# Nanobody variants against phage XkdN-like protein

The target is phage XkdN-like protein: MSKLSAFLHPVTTSEEKEVVISNRFQDESGQPVPFKIRALTQEENDAITRQATRRRKEGGQTIEQLDSVDFTRRMVVAATVEPDFSSKELCDGCGVLDPLLVPGKLLLSGEYARLVKEITKLSGFAEQEDEVKN

The starting nanobody, numbered sequentially along its chain, is: QVQLVESGGGMVQPGGSLRLSCAASGFTIEDYGMSWVRRAPGKGPEWVSYIFDYVNFAIYADSVKGRFTISRDNAKNTLYLQMNSLKPEDTALYYCAREAAPGVSELGYWGQGTQVTVSS

Backbone model:
Amino acid sequence: MSKLSAFLHPVTTSEEKEVVISNRFQDESGQPVPFKIRALTQEENDAITRQATRRRKEGGQTIEQLDSVDFTRRMVVAATVEPDFSSKELCDGCGVLDPLLVPGKLLLSGEYARLVKEITKLSGFAEQEDEVKN
Amino acid sequence: QVQLVESGGGMVQPGGSLRLSCAASGFTIEDYGMSWVRRAPGKGPEWVSYIFDYVNFAIYADSVKGRFTISRDNAKNTLYLQMNSLKPEDTALYYCAREAAPGVSELGYWGQGTQVTVSS
């Protein structure tokens, strides 16, 4: 087996995590239904950053401003495997056309903050070299 | 009261490096998303980098990606920007900024800035 096979089949493709965000969402047995989340790739991070970056003219020059709320909305929708915030059922149930608004309609403030923290923990790197040893 | 004090700016030749610091007081730096923003002569503010609360998950403007690294030291309540491979177009007044509140995109608190000048 070549060393390249390891890079073609990385274990990180299974970096999904189930987490109970809220006890308000229960199955028929009354058990809390966990959310399933995944880590973002660097490519996804870059794409979401671009989508959430606003450009405006100021004094005839173009400047870039990050909309961190928009970034967070895009990250939450992209990184949440279950429930699927893009589903027609959830969008209709929340009364919105834009999937980016579903998590904010569905979740209480503390629940939303917990989901964001769990996603960023799963996707983040520590500052020290020992996590990315060269 | 919330205060942000930047330091570490200076003059450097192209290709050089600088590390900016932002000492925070009046709040716990770990509790808020933090940004570096720069203002070049004759320009408005340009976002450089953002780091999420509690974790080392950061995002960067395309113009600095791969060259700049945002970080924080929670024990010192200090935000950093490591700037490598500096270019003349990086010349600007660099500000540390905190979001106005958790989950709000508006930057509500700013330091006075530290000048970075990149020229031969």
């Amino acid at each position: 087996m070549s060393k390249l096979s390891a890079f073609l089949h990385p274990v990180t493709t299974s970096e999904e995590k189930e987490v109970v965000i809220s006890n308000r969402f229960q199955d028929e047995s009354g058990q809390p239904v966990p959310f399933k989340i995944r880590a973002l790739t660097q490519e996804e991070n870059d794409a979401i950053t671009r989508q959430a970056t606003r450009r405006r003219k100021e004094g005839g020059q173009t400047i870039e401003q990050l909309d961190s709320v928009d970034f967070t909305r895009r990250m939450v929708v992209a990184a949440t495997v279950e429930p699927d915030f893009s589903s027609k059922e959830l969008c209709d149930g929340c009364g919105v056309l834009d999937p980016l608004l579903v998590p904010g309609k569905l979740l209480l403030s503390g629940e939303y903050a917990r989901l964001v923290k769990e996603i960023t923990k799963l996707s983040g790197f520590a500052e020290q070299e020992d996590e990315v040893k060269n | 009261q919330v205060q942000l004090v930047e330091s570490g700016g200076g003059m450097v030749q192209p290709g050089g490096s600088l590390r900016l610091s932002c000492a925070a007081s009046g709040f716990t730096i770990e509790d808020y998303g933090m940004s570096w923003v720069r203002r070049a002569p004759g320009k408005g503010p340009e976002w450089v980098s953002y780091i999420f609360d509690y974790v080392n998950f950061a995002i960067y403007a395309d113009s600095v990606k791969g060259r700049f690294t945002i970080s924080r030291d929670n024990a010192k309540n200090t935000l950093y920007l490591q700037m490598n491979s500096l270019k003349p177009e990086d010349t600007a007044l660099y500000y540390c900024a905190r979001e106005a509140a958790p989950g709000v995109s508006e930057l509500g608190y700013w330091g006075q800035g530290t000048q970075v000048t990149v020229s031969s």

All structures and outcomes here come from computed predictions, not from measurements of binding.

## 1. Ser105 to Ile

Problem: Ser105, in the binder's CDR3 loop, rests against target Val69. What happens when it becomes a larger, nonpolar isoleucine?

Solution: The change is predicted to diminish binding, so the starting sequence remains the working design. The model cannot place this mutant on the target with confidence, leaving no contacts to explain the result.

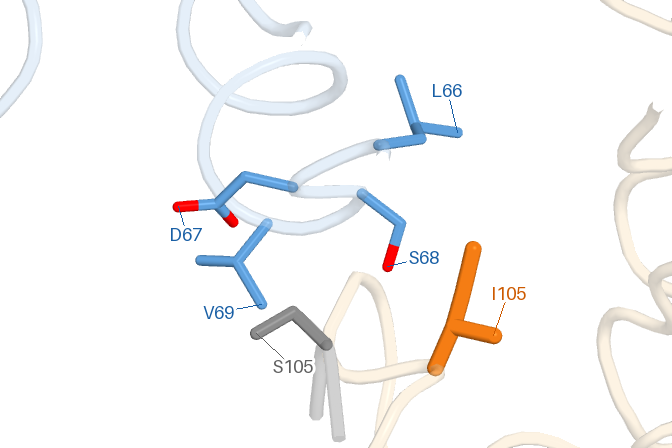
Ser105 to Ile, with the old side chain in gray, the new one in orange and target Leu66, Asp67, Ser68 and Val69 in blue. Throughout, dashed lines are the polar contacts of just the one model drawn; the text follows the consensus of the predictions, so the two can differ.

## 2. Tyr54 to Glu

Problem: Binder Tyr54, in CDR2, lies against Lys117 on a target helix. How does glutamate compare with the aromatic ring?

Solution: Predicted affinity rises, and Glu54 enters the working design. It keeps the contact with target Lys117 and adds a salt bridge to it. A negative charge probably suits the positive lysine better than a neutral ring does.

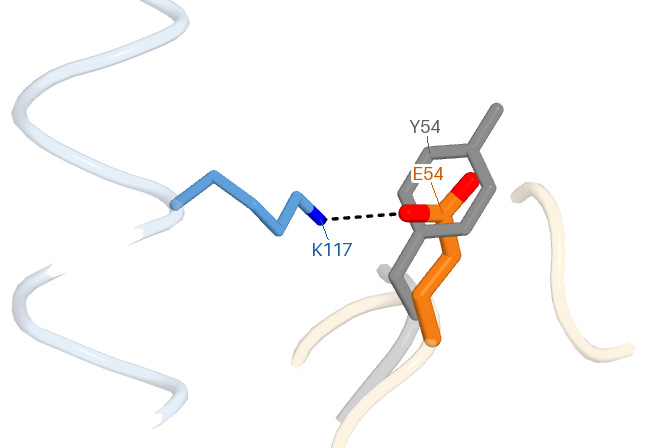
Tyr54 to Glu, beside target Lys117.

## 3. Ser105 to Ile

Problem: With Glu54 in place, binder Ser105 only grazes target Asp67, Ser68 and Val69. How does isoleucine fare in this setting?

Solution: By the model, the mutant is less likely to bind, and serine stays. Ile105 meets target Ser68 and Phe71, with a backbone hydrogen bond to Ser68. Other contacts form too, but binder Tyr50, Val55 and Phe57 lose their packing against target Leu66, Thr120 and Phe71, respectively. Fitting the larger residue may shift the binder at their expense.

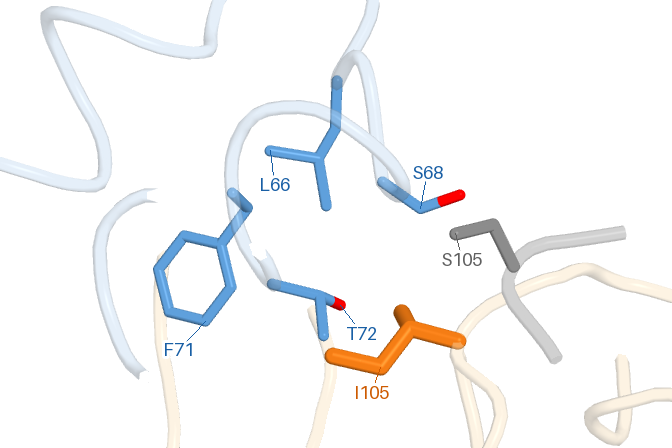
Ser105 to Ile, with target Leu66, Ser68, Phe71 and Thr72.

## 4. Val104 to Thr

Problem: Val104, in the binder's CDR3, makes faint contact with target Ser68. What follows from changing it to threonine, similar in shape but polar?

Solution: Predicted affinity falls, so the working design keeps valine. Thr104 just brushes target Val69, and binder Tyr50 loses its packing with target Leu66. The effect may be indirect, through the way CDR3 sits.

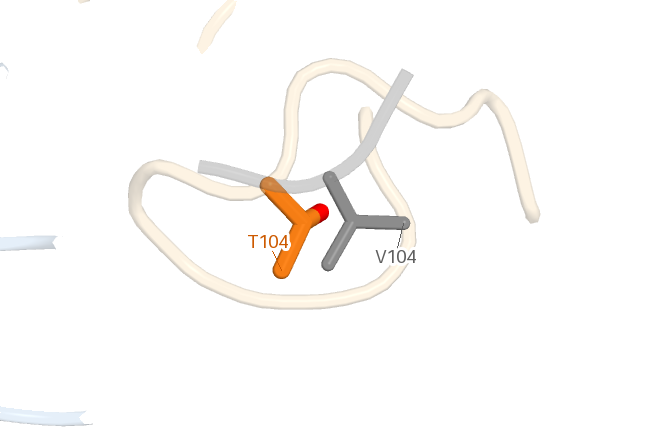
Val104 to Thr, with no target residue near enough to draw.

## 5. Val104 to Leu

Problem: Leucine keeps binder position 104 nonpolar but reaches farther than valine, which skims target Ser68. What does this change do?

Solution: It is predicted to diminish binding and is not kept. Leu104 finds no lasting partner. Backbone hydrogen bonds appear elsewhere, to target Glu58 and Glu64, but binder Tyr50 again parts from target Leu66. Both the shape and the nonpolar character of valine may help position the loop.

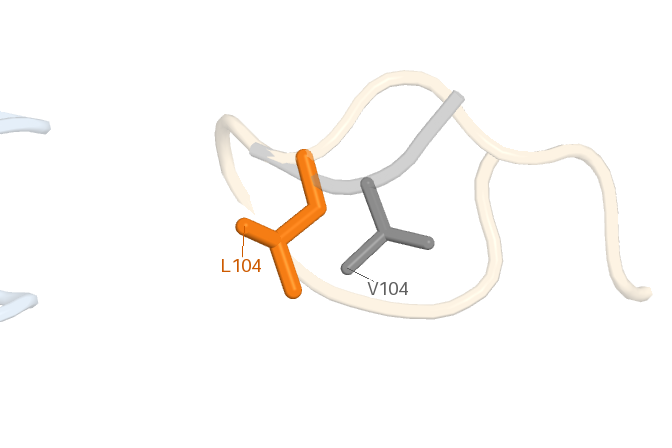
Val104 to Leu, with no target residue within drawing range.

## 6. Ser105 to Pro

Problem: Binder Ser105 lightly touches target Asp67, Ser68 and Val69. What if proline takes its place in CDR3?

Solution: Predicted affinity falls sharply, and Ser105 remains. No reliable arrangement of the complex emerges. Proline removes both the hydroxyl and the backbone NH while restricting the chain, which could distort the loop.

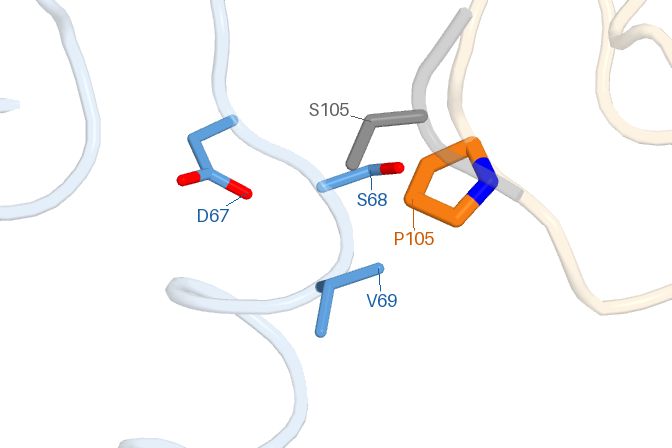
Ser105 to Pro, near target Asp67, Ser68 and Val69.

## 7. Phe57 to Ser

Problem: Phe57, in the binder's CDR2, nestles among target Asn45, Phe71, Met75, Thr120, Ser123 and Gly124. How does a small, polar serine do here?

Solution: This mutant is far less likely to bind, by the model, and the working design retains Phe57. Its placement on the target is uncertain. The ring probably fills a partly hydrophobic patch between target helices that serine cannot cover.

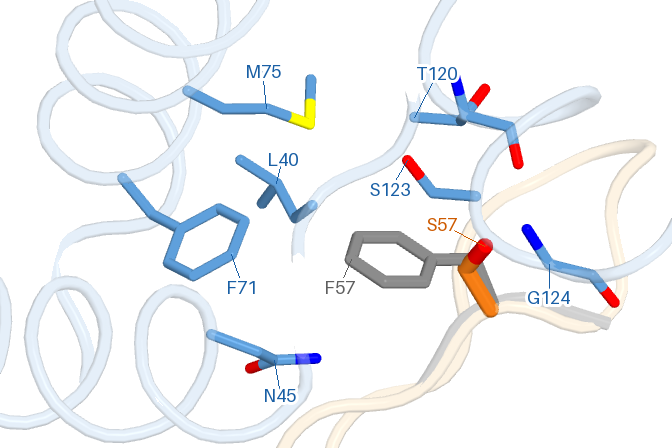
Phe57 to Ser, among target residues including Asn45, Phe71, Met75 and Thr120.

## 8. Ala58 to Ile

Problem: Binder Ala58, in CDR2, has only marginal contact with target Asn45. What is the effect of enlarging it to isoleucine?

Solution: The change is predicted to diminish binding greatly, so alanine stays. There is no dependable model of the new contacts. One possibility is that the branched side chain disturbs its binder neighbors, Phe57 and Ile59, which both face the target.

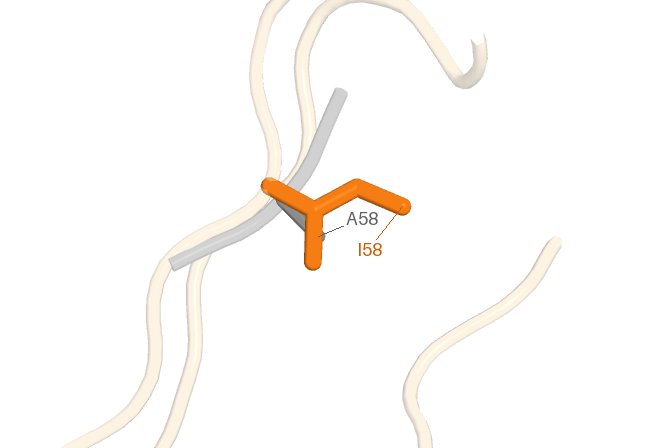
Ala58 to Ile, with no target residue close enough to show.

## 9. Tyr50 to Gln

Problem: Tyr50, in the binder's CDR2, leans on target Leu66 and Ser68. What happens with a flexible, polar glutamine instead?

Solution: Predicted affinity falls steeply, and the working design is unchanged. The model settles on no convincing complex. Glutamine probably lacks the broad, flat surface that tyrosine offers these two target residues.

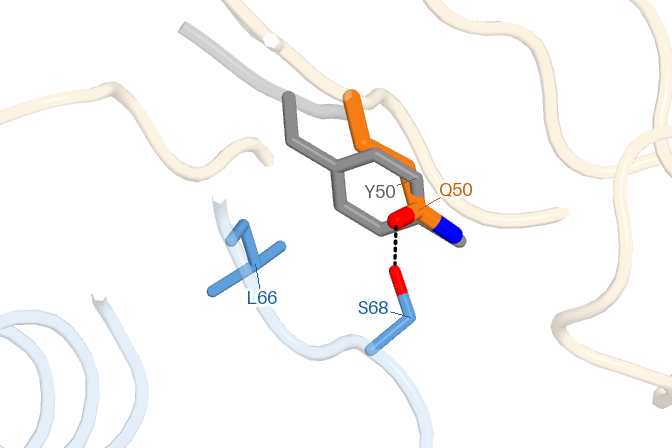
Tyr50 to Gln, beside target Leu66 and Ser68.

## 10. Tyr50 to Leu

Problem: How does a nonpolar leucine compare with binder Tyr50 against the same target pair, Leu66 and Ser68?

Solution: The model rates this mutant less likely to bind, though the setback is smaller than with glutamine. Tyr50 stays. Leu50 hardly reaches target Leu66, and new framework contacts with target Glu58 and Glu64 do not compensate. Nonpolar character seems insufficient without the ring's reach.

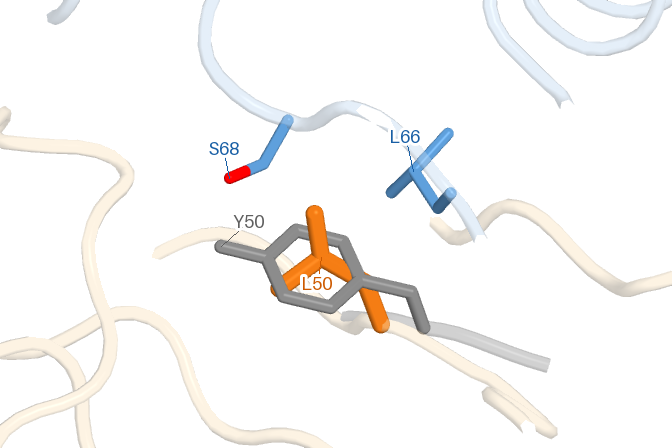
Tyr50 to Leu, with target Leu66 and Ser68.

## 11. Ser105 to Thr

Problem: Binder Ser105 sits at the fringe of target Asp67, Ser68 and Val69. What does threonine, which keeps the hydroxyl and adds a methyl group, do here?

Solution: Predicted affinity falls, and the change is dropped. Thr105 presses against target Ser68 and hydrogen-bonds to it, while the framework gains contacts with target Glu64. However, binder Tyr50 and Phe57 lose their packing with target Leu66 and Phe71, respectively. As with isoleucine, a branched residue seems to gain local contacts at the cost of more useful ones.

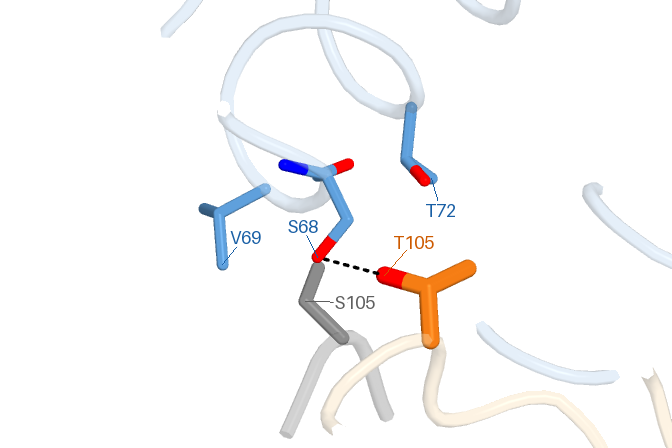
Ser105 to Thr, near target Ser68, Val69 and Thr72.

## 12. Val55 to Leu

Problem: Binder Val55, in CDR2, sits against Thr120 and Lys121 on a target helix. What comes of lengthening it to leucine?

Solution: Leucine is predicted to diminish binding, so valine remains. Leu55 touches target Lys121 and Ala126. Binder Asp53 trades its salt bridge with target Lys117 for a hydrogen bond to target Thr120, binder Phe52 leaves that threonine, and binder Phe57 swaps target Ser123 for Phe125. The extra length probably nudges CDR2 out of its fit.

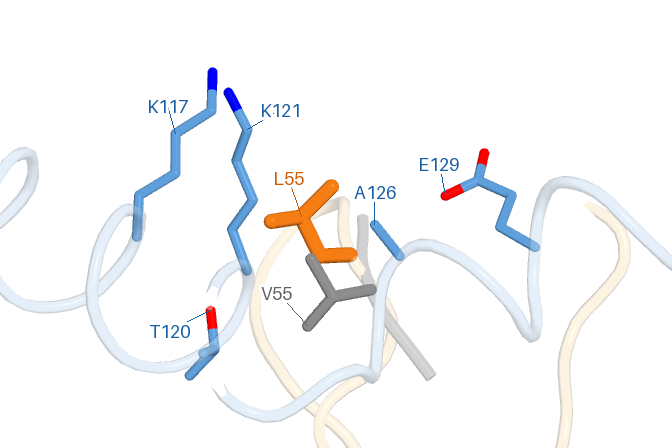
Val55 to Leu, with target residues including Lys117, Thr120, Lys121 and Ala126.

## 13. Ile29 to Val

Problem: Ile29, in the binder's CDR1, has no consistent contact with the target. What happens when it is shortened to valine?

Solution: By the model, the mutant is more likely to bind, and Val29 joins Glu54 in the working design. Valine has no regular target partner either, so contacts do not explain the gain.

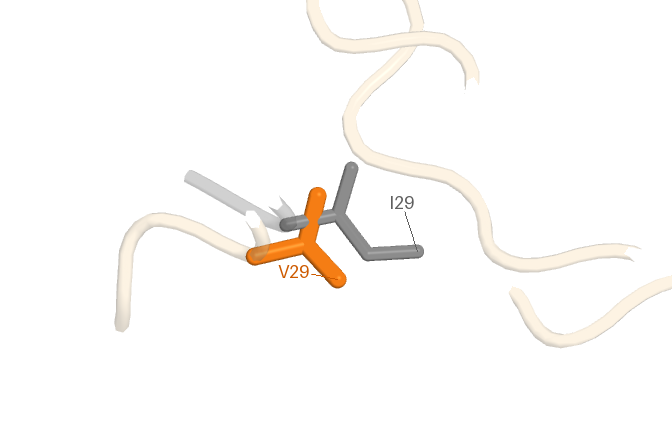
Ile29 to Val, with no target residue near enough to appear.

## 14. Ser105 to Ala

Problem: In the current working design, binder Ser105 lies against target Asp67 and Ser68. What is the effect of removing its hydroxyl by changing it to alanine?

Solution: Predicted affinity falls a long way, and serine is retained. The mutant cannot be positioned reliably. Taken with isoleucine, proline and threonine, this suggests that the position favors both small size and a hydroxyl.

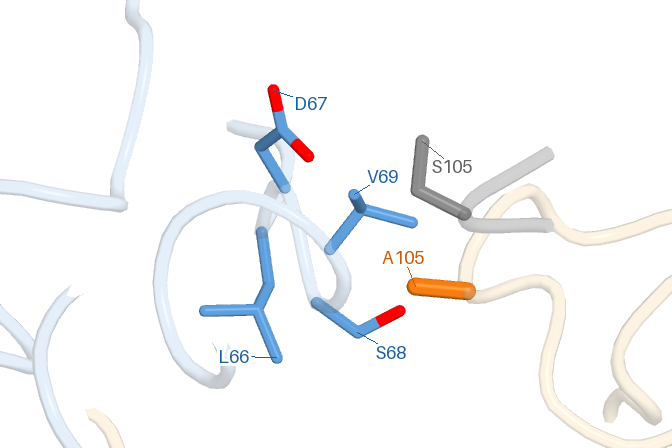
Ser105 to Ala, beside target Leu66, Asp67, Ser68 and Val69.

## 15. Glu99 to Ile

Problem: Glu99, in the binder's CDR3, makes no persistent target contact. How does an uncharged, hydrophobic isoleucine fare there?

Solution: The change is predicted to boost binding and is carried into the working design. Ile99 also lacks a regular target partner, but binder Gly44 gains a hydrogen bond with target Thr62, backbone to backbone, and binder Phe57 picks up contact with target Met75. The benefit is probably indirect, perhaps through a better seating of the binder.

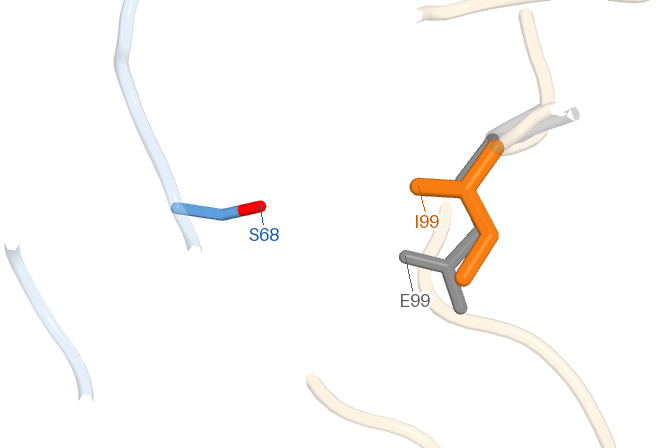
Glu99 to Ile, shown with target Ser68.

## 16. Val55 to Leu

Problem: With Val29 and Ile99 present, binder Val55 still contacts target Thr120 and Lys121. What does leucine do in this background?

Solution: Predicted affinity falls, and Val55 stays. Leu55 now meets target Lys117. Binder Gly44 loses its bond to target Thr62, binder Phe52 again leaves target Thr120, and binder Phe57 again exchanges target Ser123 for Phe125. The repeated pattern suggests that leucine is too long for this spot.

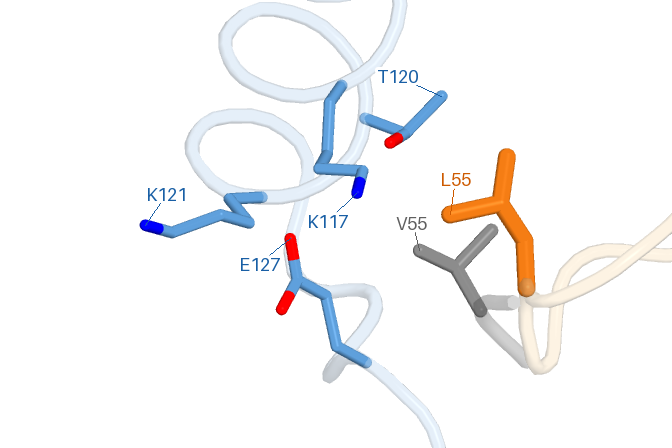
Val55 to Leu, near target Lys117, Thr120, Lys121 and Glu127.

## 17. Asn56 to Val

Problem: Binder Asn56, in CDR2, glances off target Gly124 and Gln128. What happens when valine replaces this polar residue?

Solution: Predicted affinity is about the same, so the working design keeps asparagine. Val56 settles against target Gly124, while binder Phe57 gains target Glu127 and loses Met75. These shifts may roughly cancel.

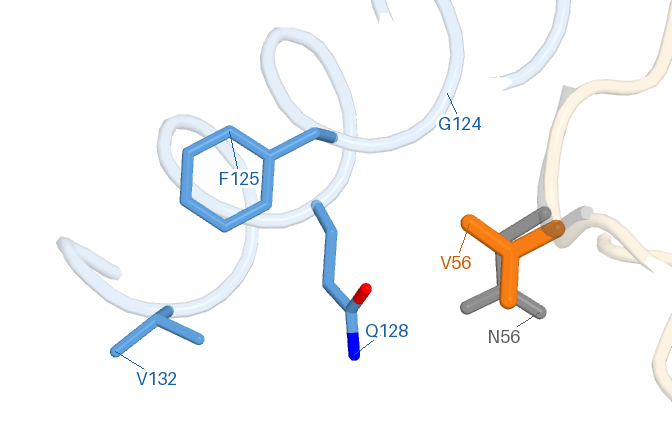
Asn56 to Val, with target Gly124, Phe125, Gln128 and Val132.

## 18. Ile59 to Tyr

Problem: Ile59, in the binder's CDR2, contacts the hydrophobic target residues Leu66 and Phe71. How does an aromatic tyrosine compare?

Solution: The mutant is much less likely to bind, by the model, and Ile59 is kept. No trustworthy complex is obtained. Tyrosine may be too bulky, or its hydroxyl too polar, for this space.

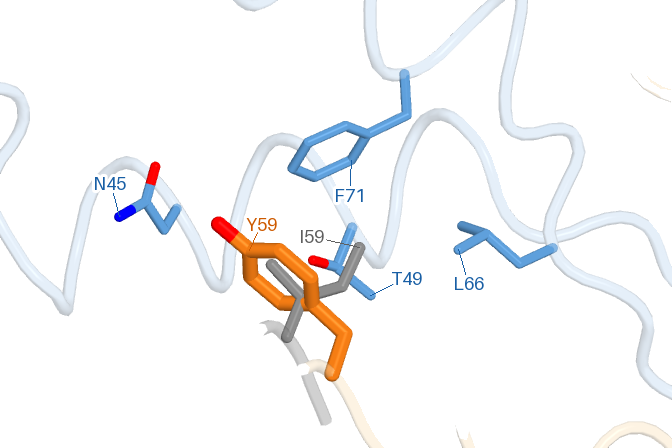
Ile59 to Tyr, among target Asn45, Thr49, Leu66 and Phe71.

## What this target wants from a binder

The best design combines Ile29 to Val, Tyr54 to Glu and Glu99 to Ile, and the model finds it far more likely to bind than the start: QVQLVESGGGMVQPGGSLRLSCAASGFTVEDYGMSWVRRAPGKGPEWVSYIFDEVNFAIYADSVKGRFTISRDNAKNTLYLQMNSLKPEDTALYYCARIAAPGVSELGYWGQGTQVTVSS

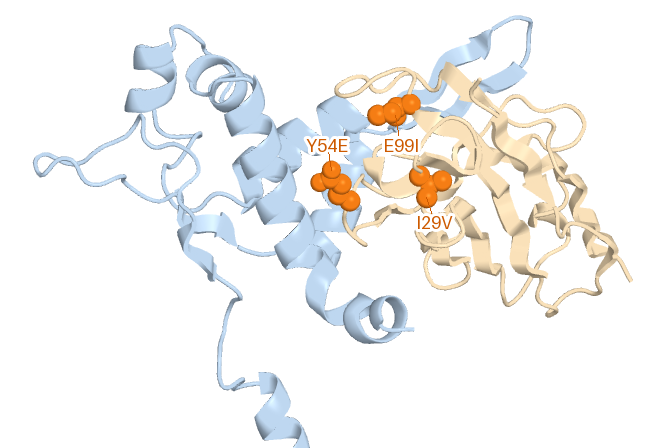
The whole final complex, with the target in pale blue, the binder in pale orange and the side chains that differ from the start as orange spheres.

The predictions favor a closely fitted, largely hydrophobic CDR2. Aromatic binder residues cover much of the site: Tyr50 lies on target Leu66 and Ser68, Phe52 on target Phe71 and Thr120, and Phe57 on target Phe71, Met75, Thr120 and Ser123. Beside them, binder positions 55 and 59 favor compact, branched valine and isoleucine. Target Lys117 favors acidic partners, forming salt bridges with binder Asp53 and Glu54.

In CDR3, the predictions favor valine at 104 and serine at 105, which hydrogen-bonds to target Asp67 in the final model. Binder Val29 and Ile99 are preferred despite having no lasting target contact, and position 56 accepts asparagine or valine.

The framework also carries part of the modelled interface, though no mutant tests it. Binder Gly44, Pro45 and Trp47 pair their backbones with a target strand at Thr62 and Glu64, while binder Asp62 and Lys65 form salt bridges with target Arg50 and Asp46, respectively.

The predictions argue against removing the rings at binder positions 50 and 57, adding bulk at 55, 58 or 59, and replacing Val104 or Ser105. They also counsel caution over new contacts that come at the cost of existing packing on target Leu66, Phe71 or Thr120.